Mutating a minibinder against a Thomasclavelia GAF domain-containing protein

The target, a GAF domain-containing protein from Thomasclavelia: MNLVIFMKEQQLDALLENINYEISLLSNASAFIKQVFSDISWVGFYLCQDNQLILGPFQGKTACTLIPFNKGVCGACATNLKTYCVPDVHQFPSHIACDSATNSELVIPLIIDNSLYGVLDLDSRCFARFQPDDQEELEKLALIIIKHLKRIKEETK

The starting binder: MSDLEEFEKFVIEFMEEFLKKRDEYRKGKTSHEELLEQVKELLKDFSEKRPKFKEEIEEFAEEIDSMSAQQIRVELILLMEELVEKMKQ

All structures here are models of the binder with its target, and all binding outcomes are predictions drawn from them, not measurements.

L19I: keep or toss, binding-wise? Either, since predicted binding is about the same. In the binder's first helix, L19 only grazes the target's Q10, while isoleucine, which branches nearer the backbone, rests against it. The closer fit brings no clear gain, and the starting design remains the incumbent.

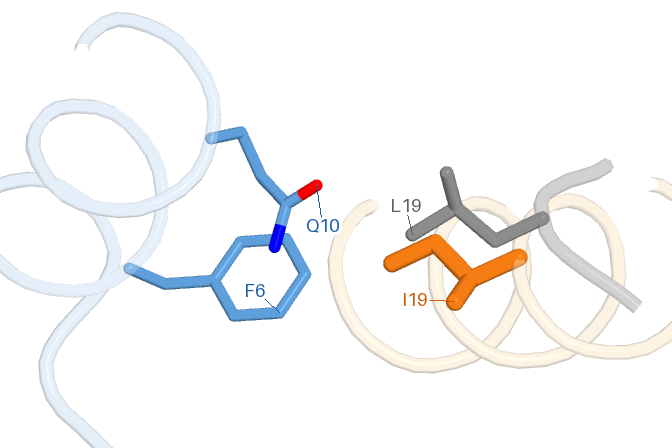
L19I beside the target's F6 and Q10, with the old side chain gray, the new one orange and target residues blue. These views use one predicted model apiece and draw its polar contacts as dashes; the text follows the consensus of the predictions, so the two can differ.

Can you tell me whether E16K improves or worsens binding? Neither; it looks neutral in the model. Glutamate and lysine at this first-helix position both lie against the target's F6. Since reversing the charge matters so little, the contact probably relies on the hydrocarbon stretch they share. E16 stays.

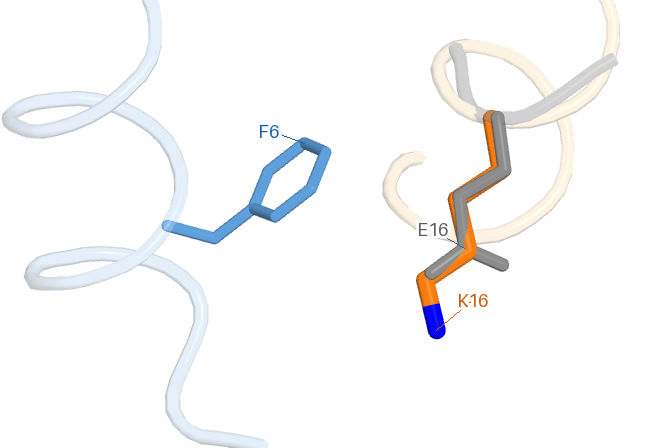
E16K with the target's F6.

I only have budget for variants that improve binding. Does R22H qualify? It does; predicted binding goes up. The first-helix arginine forms a salt bridge with the target's E17, and histidine replaces it with a hydrogen bond. The binder's R26 and R73 now also press against E17, and R26 hydrogen-bonds to its backbone, although V11 loses touch with the target's L3. The shorter side chain may let its neighbors settle around the glutamate. This variant becomes the incumbent.

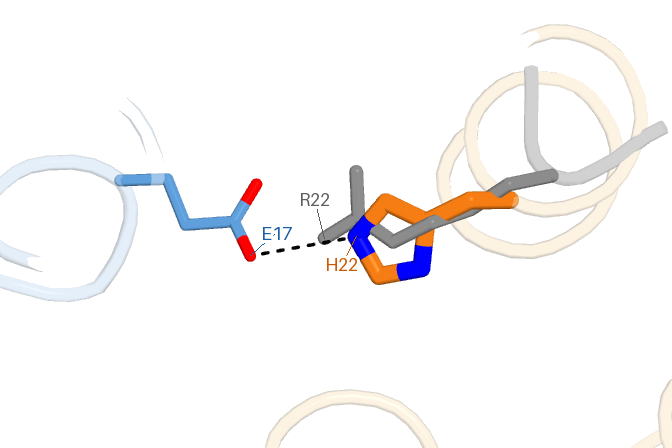
R22H with the target's E17.

Does the M15V variant outperform the incumbent? No, it is predicted to underperform. Valine keeps methionine's contact from the first helix to the target's F6, and the binder's Q70 gains one with the target's N18. However, the binder's H22 loses its hydrogen bond to the target's E17, and R26 no longer leans on that residue. Replacing the long, flexible methionine may shift how the helix sits, so M15 stays.

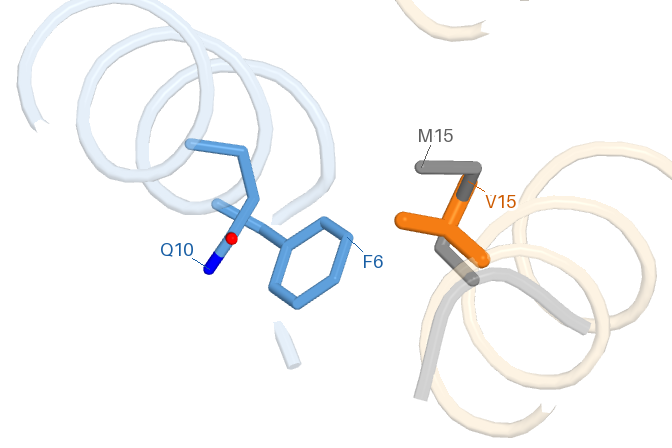
M15V with the target's F6 and Q10.

After R73F, how well does this binder bind? Probably far less well than before. From the fourth helix, R73 forms salt bridges with the target's D13 and E17, hydrogen-bonds to Q10 and lies across D13, A14 and E17. With phenylalanine, the model finds no reliable placement for the binder. An uncharged ring cannot pair with those acids, which likely explains the loss. R73 stays.

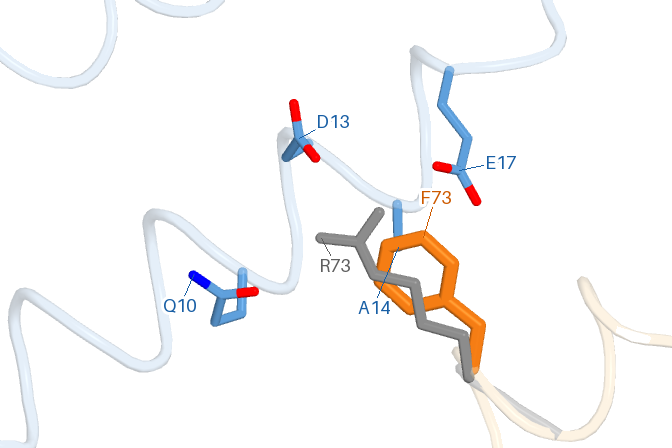
R73F, laid onto the earlier design's pose, with the target's Q10, D13, A14 and E17.

I'm tempted to drop I12Y from the panel. Would that mean missing a better binder? No, drop it; predicted binding declines. Tyrosine touches the same greasy target residues as the first-helix isoleucine: M1, L3 and F6. The binder's V11 regains the target's L3, but E16 leaves F6, and H22 and R26 lose hydrogen bonds to the target's E17. The larger ring may nudge the helix out of position.

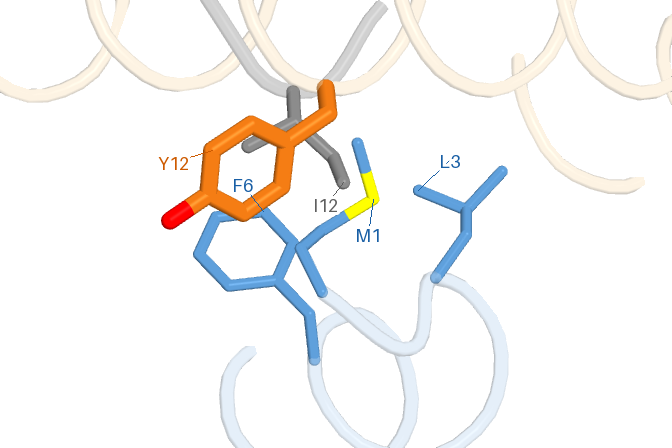
I12Y with the target's M1, L3 and F6.

R73K: keep or toss? Toss; predicted binding is much worse. Lysine preserves the salt bridges to the target's D13 and E17 and still touches A14, but gives up the hydrogen bond to Q10 and the close fit against both acids. The binder's H22 and R26 also lose hydrogen bonds to E17. Charge alone seems insufficient, perhaps because arginine's broad, flat tip can engage several partners at once.

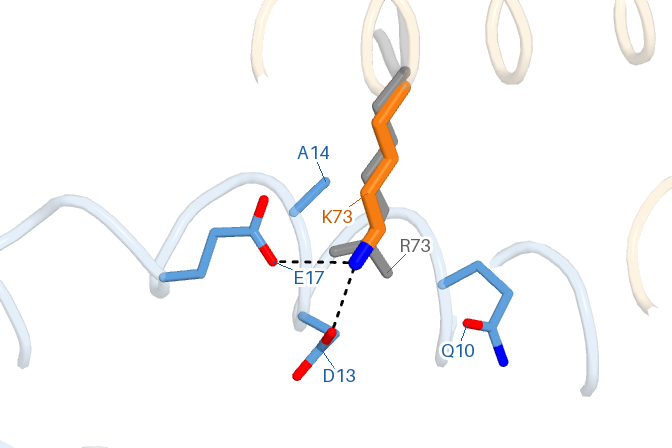
R73K with the target's Q10, D13, A14 and E17.

Does E81K improve or worsen binding? Neither, according to the prediction. Like the glutamate it replaces in the fourth helix, lysine lies against the target's M7 and hydrogen-bonds to Q11, though the binder's I77 slips off M7. A glutamine amide can both donate and accept hydrogen bonds, which may be why either charge serves. The incumbent keeps E81.

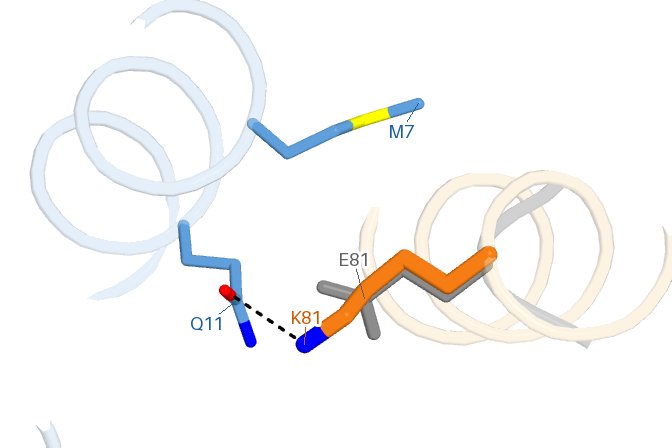
E81K with the target's M7 and Q11.

My budget covers only improvements. Does M15L qualify? It doesn't; predicted binding falls sharply. Leucine touches the target's M7 as well as F6, and the binder's Q70 picks up the target's N18. Yet H22 and R26 lose their hydrogen bonds to the target's E17, and R26 stops resting against it. Both branched replacements disturb this distant site, suggesting that unbranched methionine lets the first helix lie more favorably.

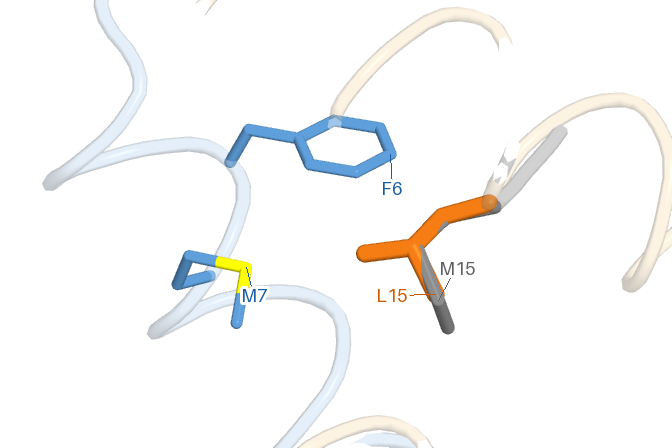
M15L with the target's F6 and M7.

Does the R26Q variant outperform the incumbent? No, they are predicted to perform alike. R26, in the first helix, lies against the target's E17, forms a salt bridge with it and hydrogen-bonds to its backbone and to N18. Glutamine merely brushes these residues, and the binder's Q70 also loses contact with E17. The contacts do not explain why so much can go at so little cost. R26 stays.

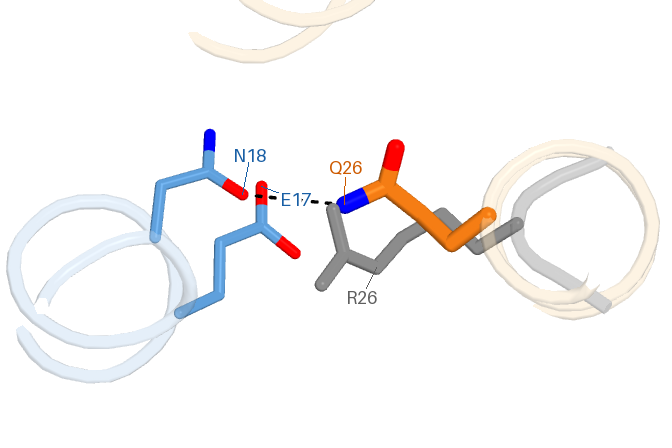
R26Q with the target's E17 and N18.

After L19F, how well does this binder bind? Probably much less well. Leucine makes only glancing contact with the target's Q10, yet with phenylalanine in its place the model cannot settle on a trustworthy complex. That leaves no new contacts to inspect, and the old ones do not explain the drop. The mutation is not kept.

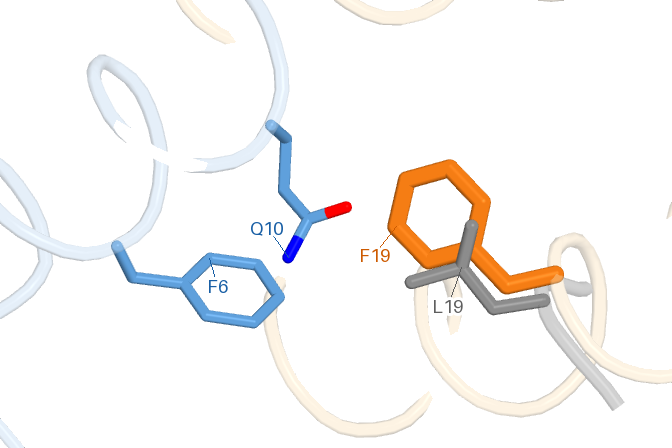
L19F with the target's F6 and Q10.

Would dropping R73M from the panel mean missing a better binder? No; predicted binding declines steeply, and no dependable binding arrangement emerges. Methionine is long and flexible, but it cannot reproduce arginine's salt bridges to the target's D13 and E17 or its hydrogen bond to Q10. Taken with phenylalanine and lysine, it suggests that this position needs both arginine's charge and its shape.

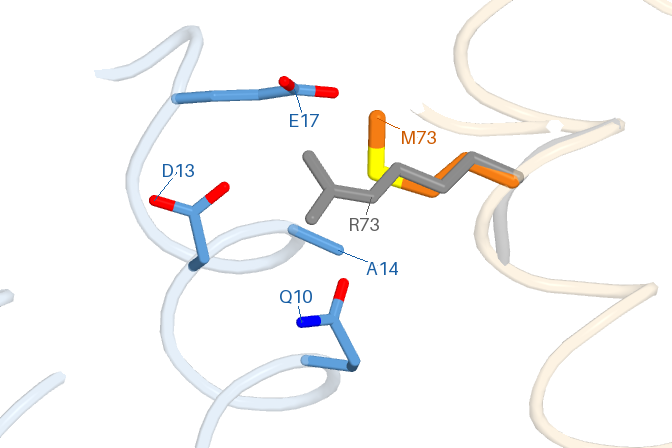
R73M, laid onto the earlier design's pose, with the target's Q10, D13, A14 and E17.

M80Q: keep or toss? Toss; predicted binding worsens. In the fourth helix, both methionine and glutamine only skim the target's M7, so the contacts offer no explanation. A polar amide may be less comfortable near that greasy side chain or within the binder's own fold, but this is conjecture. M80 stays.

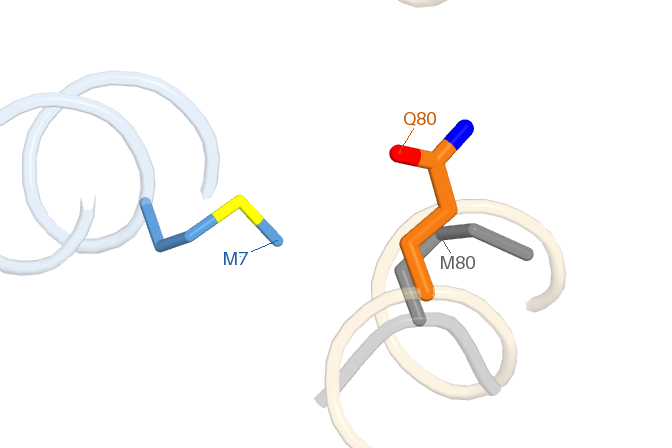
M80Q with the target's M7.

Can you tell me whether L19I improves or worsens binding now that the incumbent carries H22? It improves it, in the model. As before, isoleucine turns a faint touch on the target's Q10 into a snug one. The same mutation was neutral alongside R22, so its value may depend on the background, though the local contacts do not show why. The new incumbent carries I19 and H22.

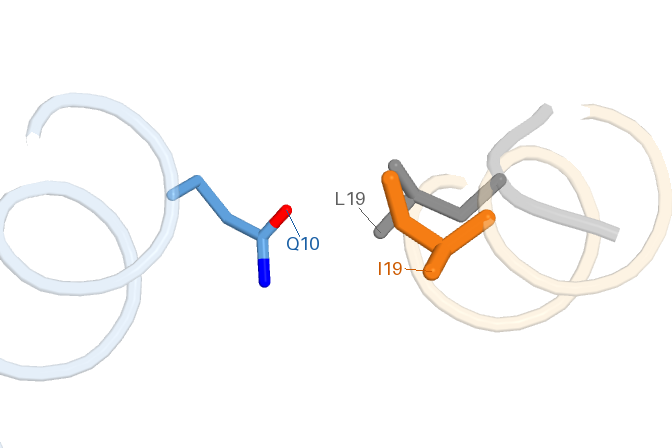
L19I with the target's Q10.

With room only for variants that improve binding, does Q70H qualify? It qualifies; predicted binding rises. Glutamine in the fourth helix lies against the target's E17 and hydrogen-bonds to N18 and the backbone of A14. Histidine gives up those bonds for one to E17, while still resting against it. A ring that both covers the glutamate and bonds to it may suit this site, as at binder position 22. H70 joins the incumbent.

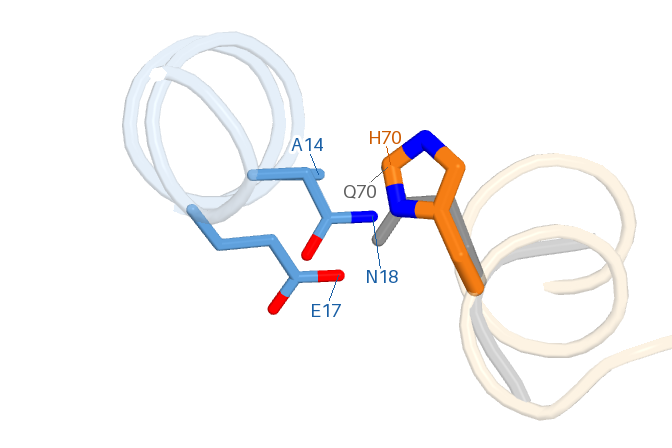
Q70H with the target's A14, E17 and N18.

Does the H22Y variant outperform the incumbent? No, their predicted binding is similar. Both rings lie against the target's E17 and hydrogen-bond to it. With tyrosine, the binder's H70 also touches the target's A14, and R26 is no longer close to the target's like-charged R151, but neither change brings a clear benefit. Either polar ring seems adequate, and H22 stays.

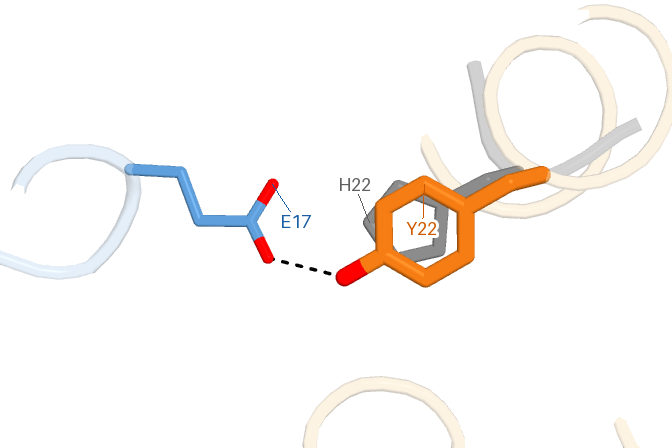
H22Y with the target's E17.

After I19S, how well does this binder bind? Probably about as well as before. Isoleucine rests against the target's Q10, whereas the small serine hydrogen-bonds to it. The polar bond may make up for the lost surface contact. The incumbent keeps I19.

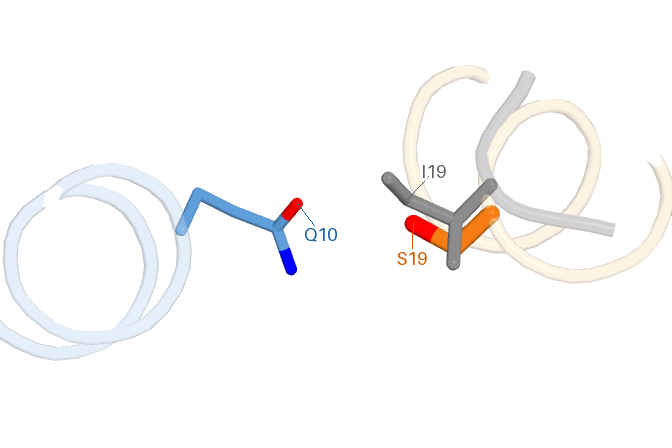
I19S with the target's Q10.

I'm tempted to drop I19Y. Would I miss a better binder? No, it is predicted to bind about the same. Tyrosine gives up isoleucine's contact with the target's Q10 and hydrogen-bonds to the target's K147 instead. Size alone is therefore unlikely to explain phenylalanine's poor showing here; tyrosine's hydroxyl may give the ring a workable position. I19 stays.

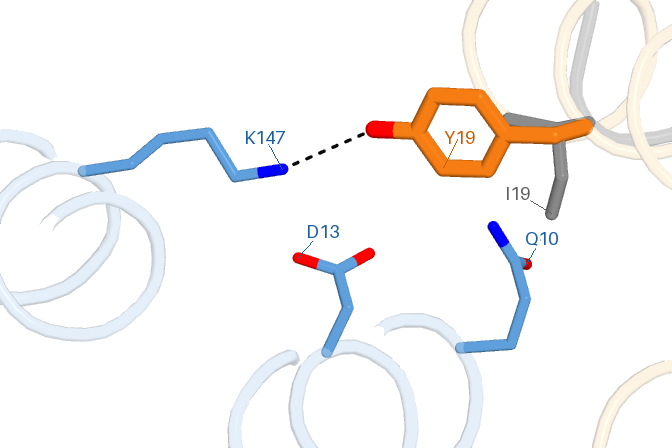
I19Y with the target's Q10, D13 and K147.

The best design overall carries L19I, R22H and Q70H. It is predicted to bind far better than the starting design, and its interface is modeled with confidence.

Its sequence: MSDLEEFEKFVIEFMEEFIKKHDEYRKGKTSHEELLEQVKELLKDFSEKRPKFKEEIEEFAEEIDSMSAHQIRVELILLMEELVEKMKQ

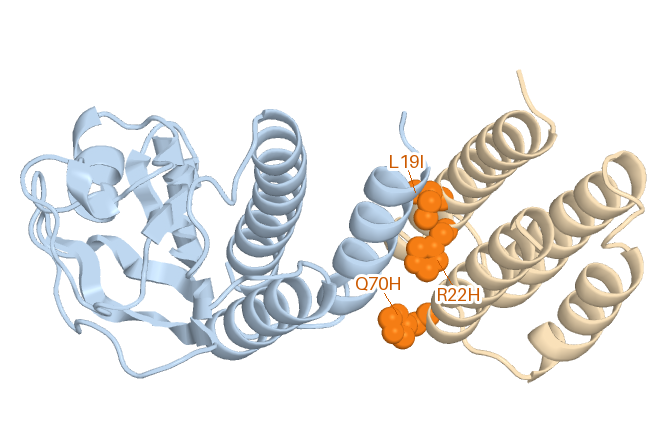
The whole final complex, with the target pale blue, the binder pale orange and the side chains that differ from the start as orange spheres.

The predictions favor a binder that covers both the greasy and the acidic parts of the target's N-terminal helix. At the acidic end, they call above all for arginine at binder position 73, spanning the target's Q10, D13 and E17. Around that E17 they favor hydrogen-bonding rings: histidine at binder position 70, and histidine or tyrosine at 22. At the greasy end, they favor the binder's I12 and M15 against the target's F6, with I12 also covering M1 and L3, and M80 near the target's M7. The binder's E8, I77 and V84 also make contact, but were never varied.

Binder positions 16 and 81 tolerate a charge reversal, 26 accepts glutamine, and 19 does about equally well with isoleucine, serine or tyrosine. The predictions argue against lysine, methionine or phenylalanine at 73, valine or leucine at 15, tyrosine at 12, phenylalanine at 19 and glutamine at 80.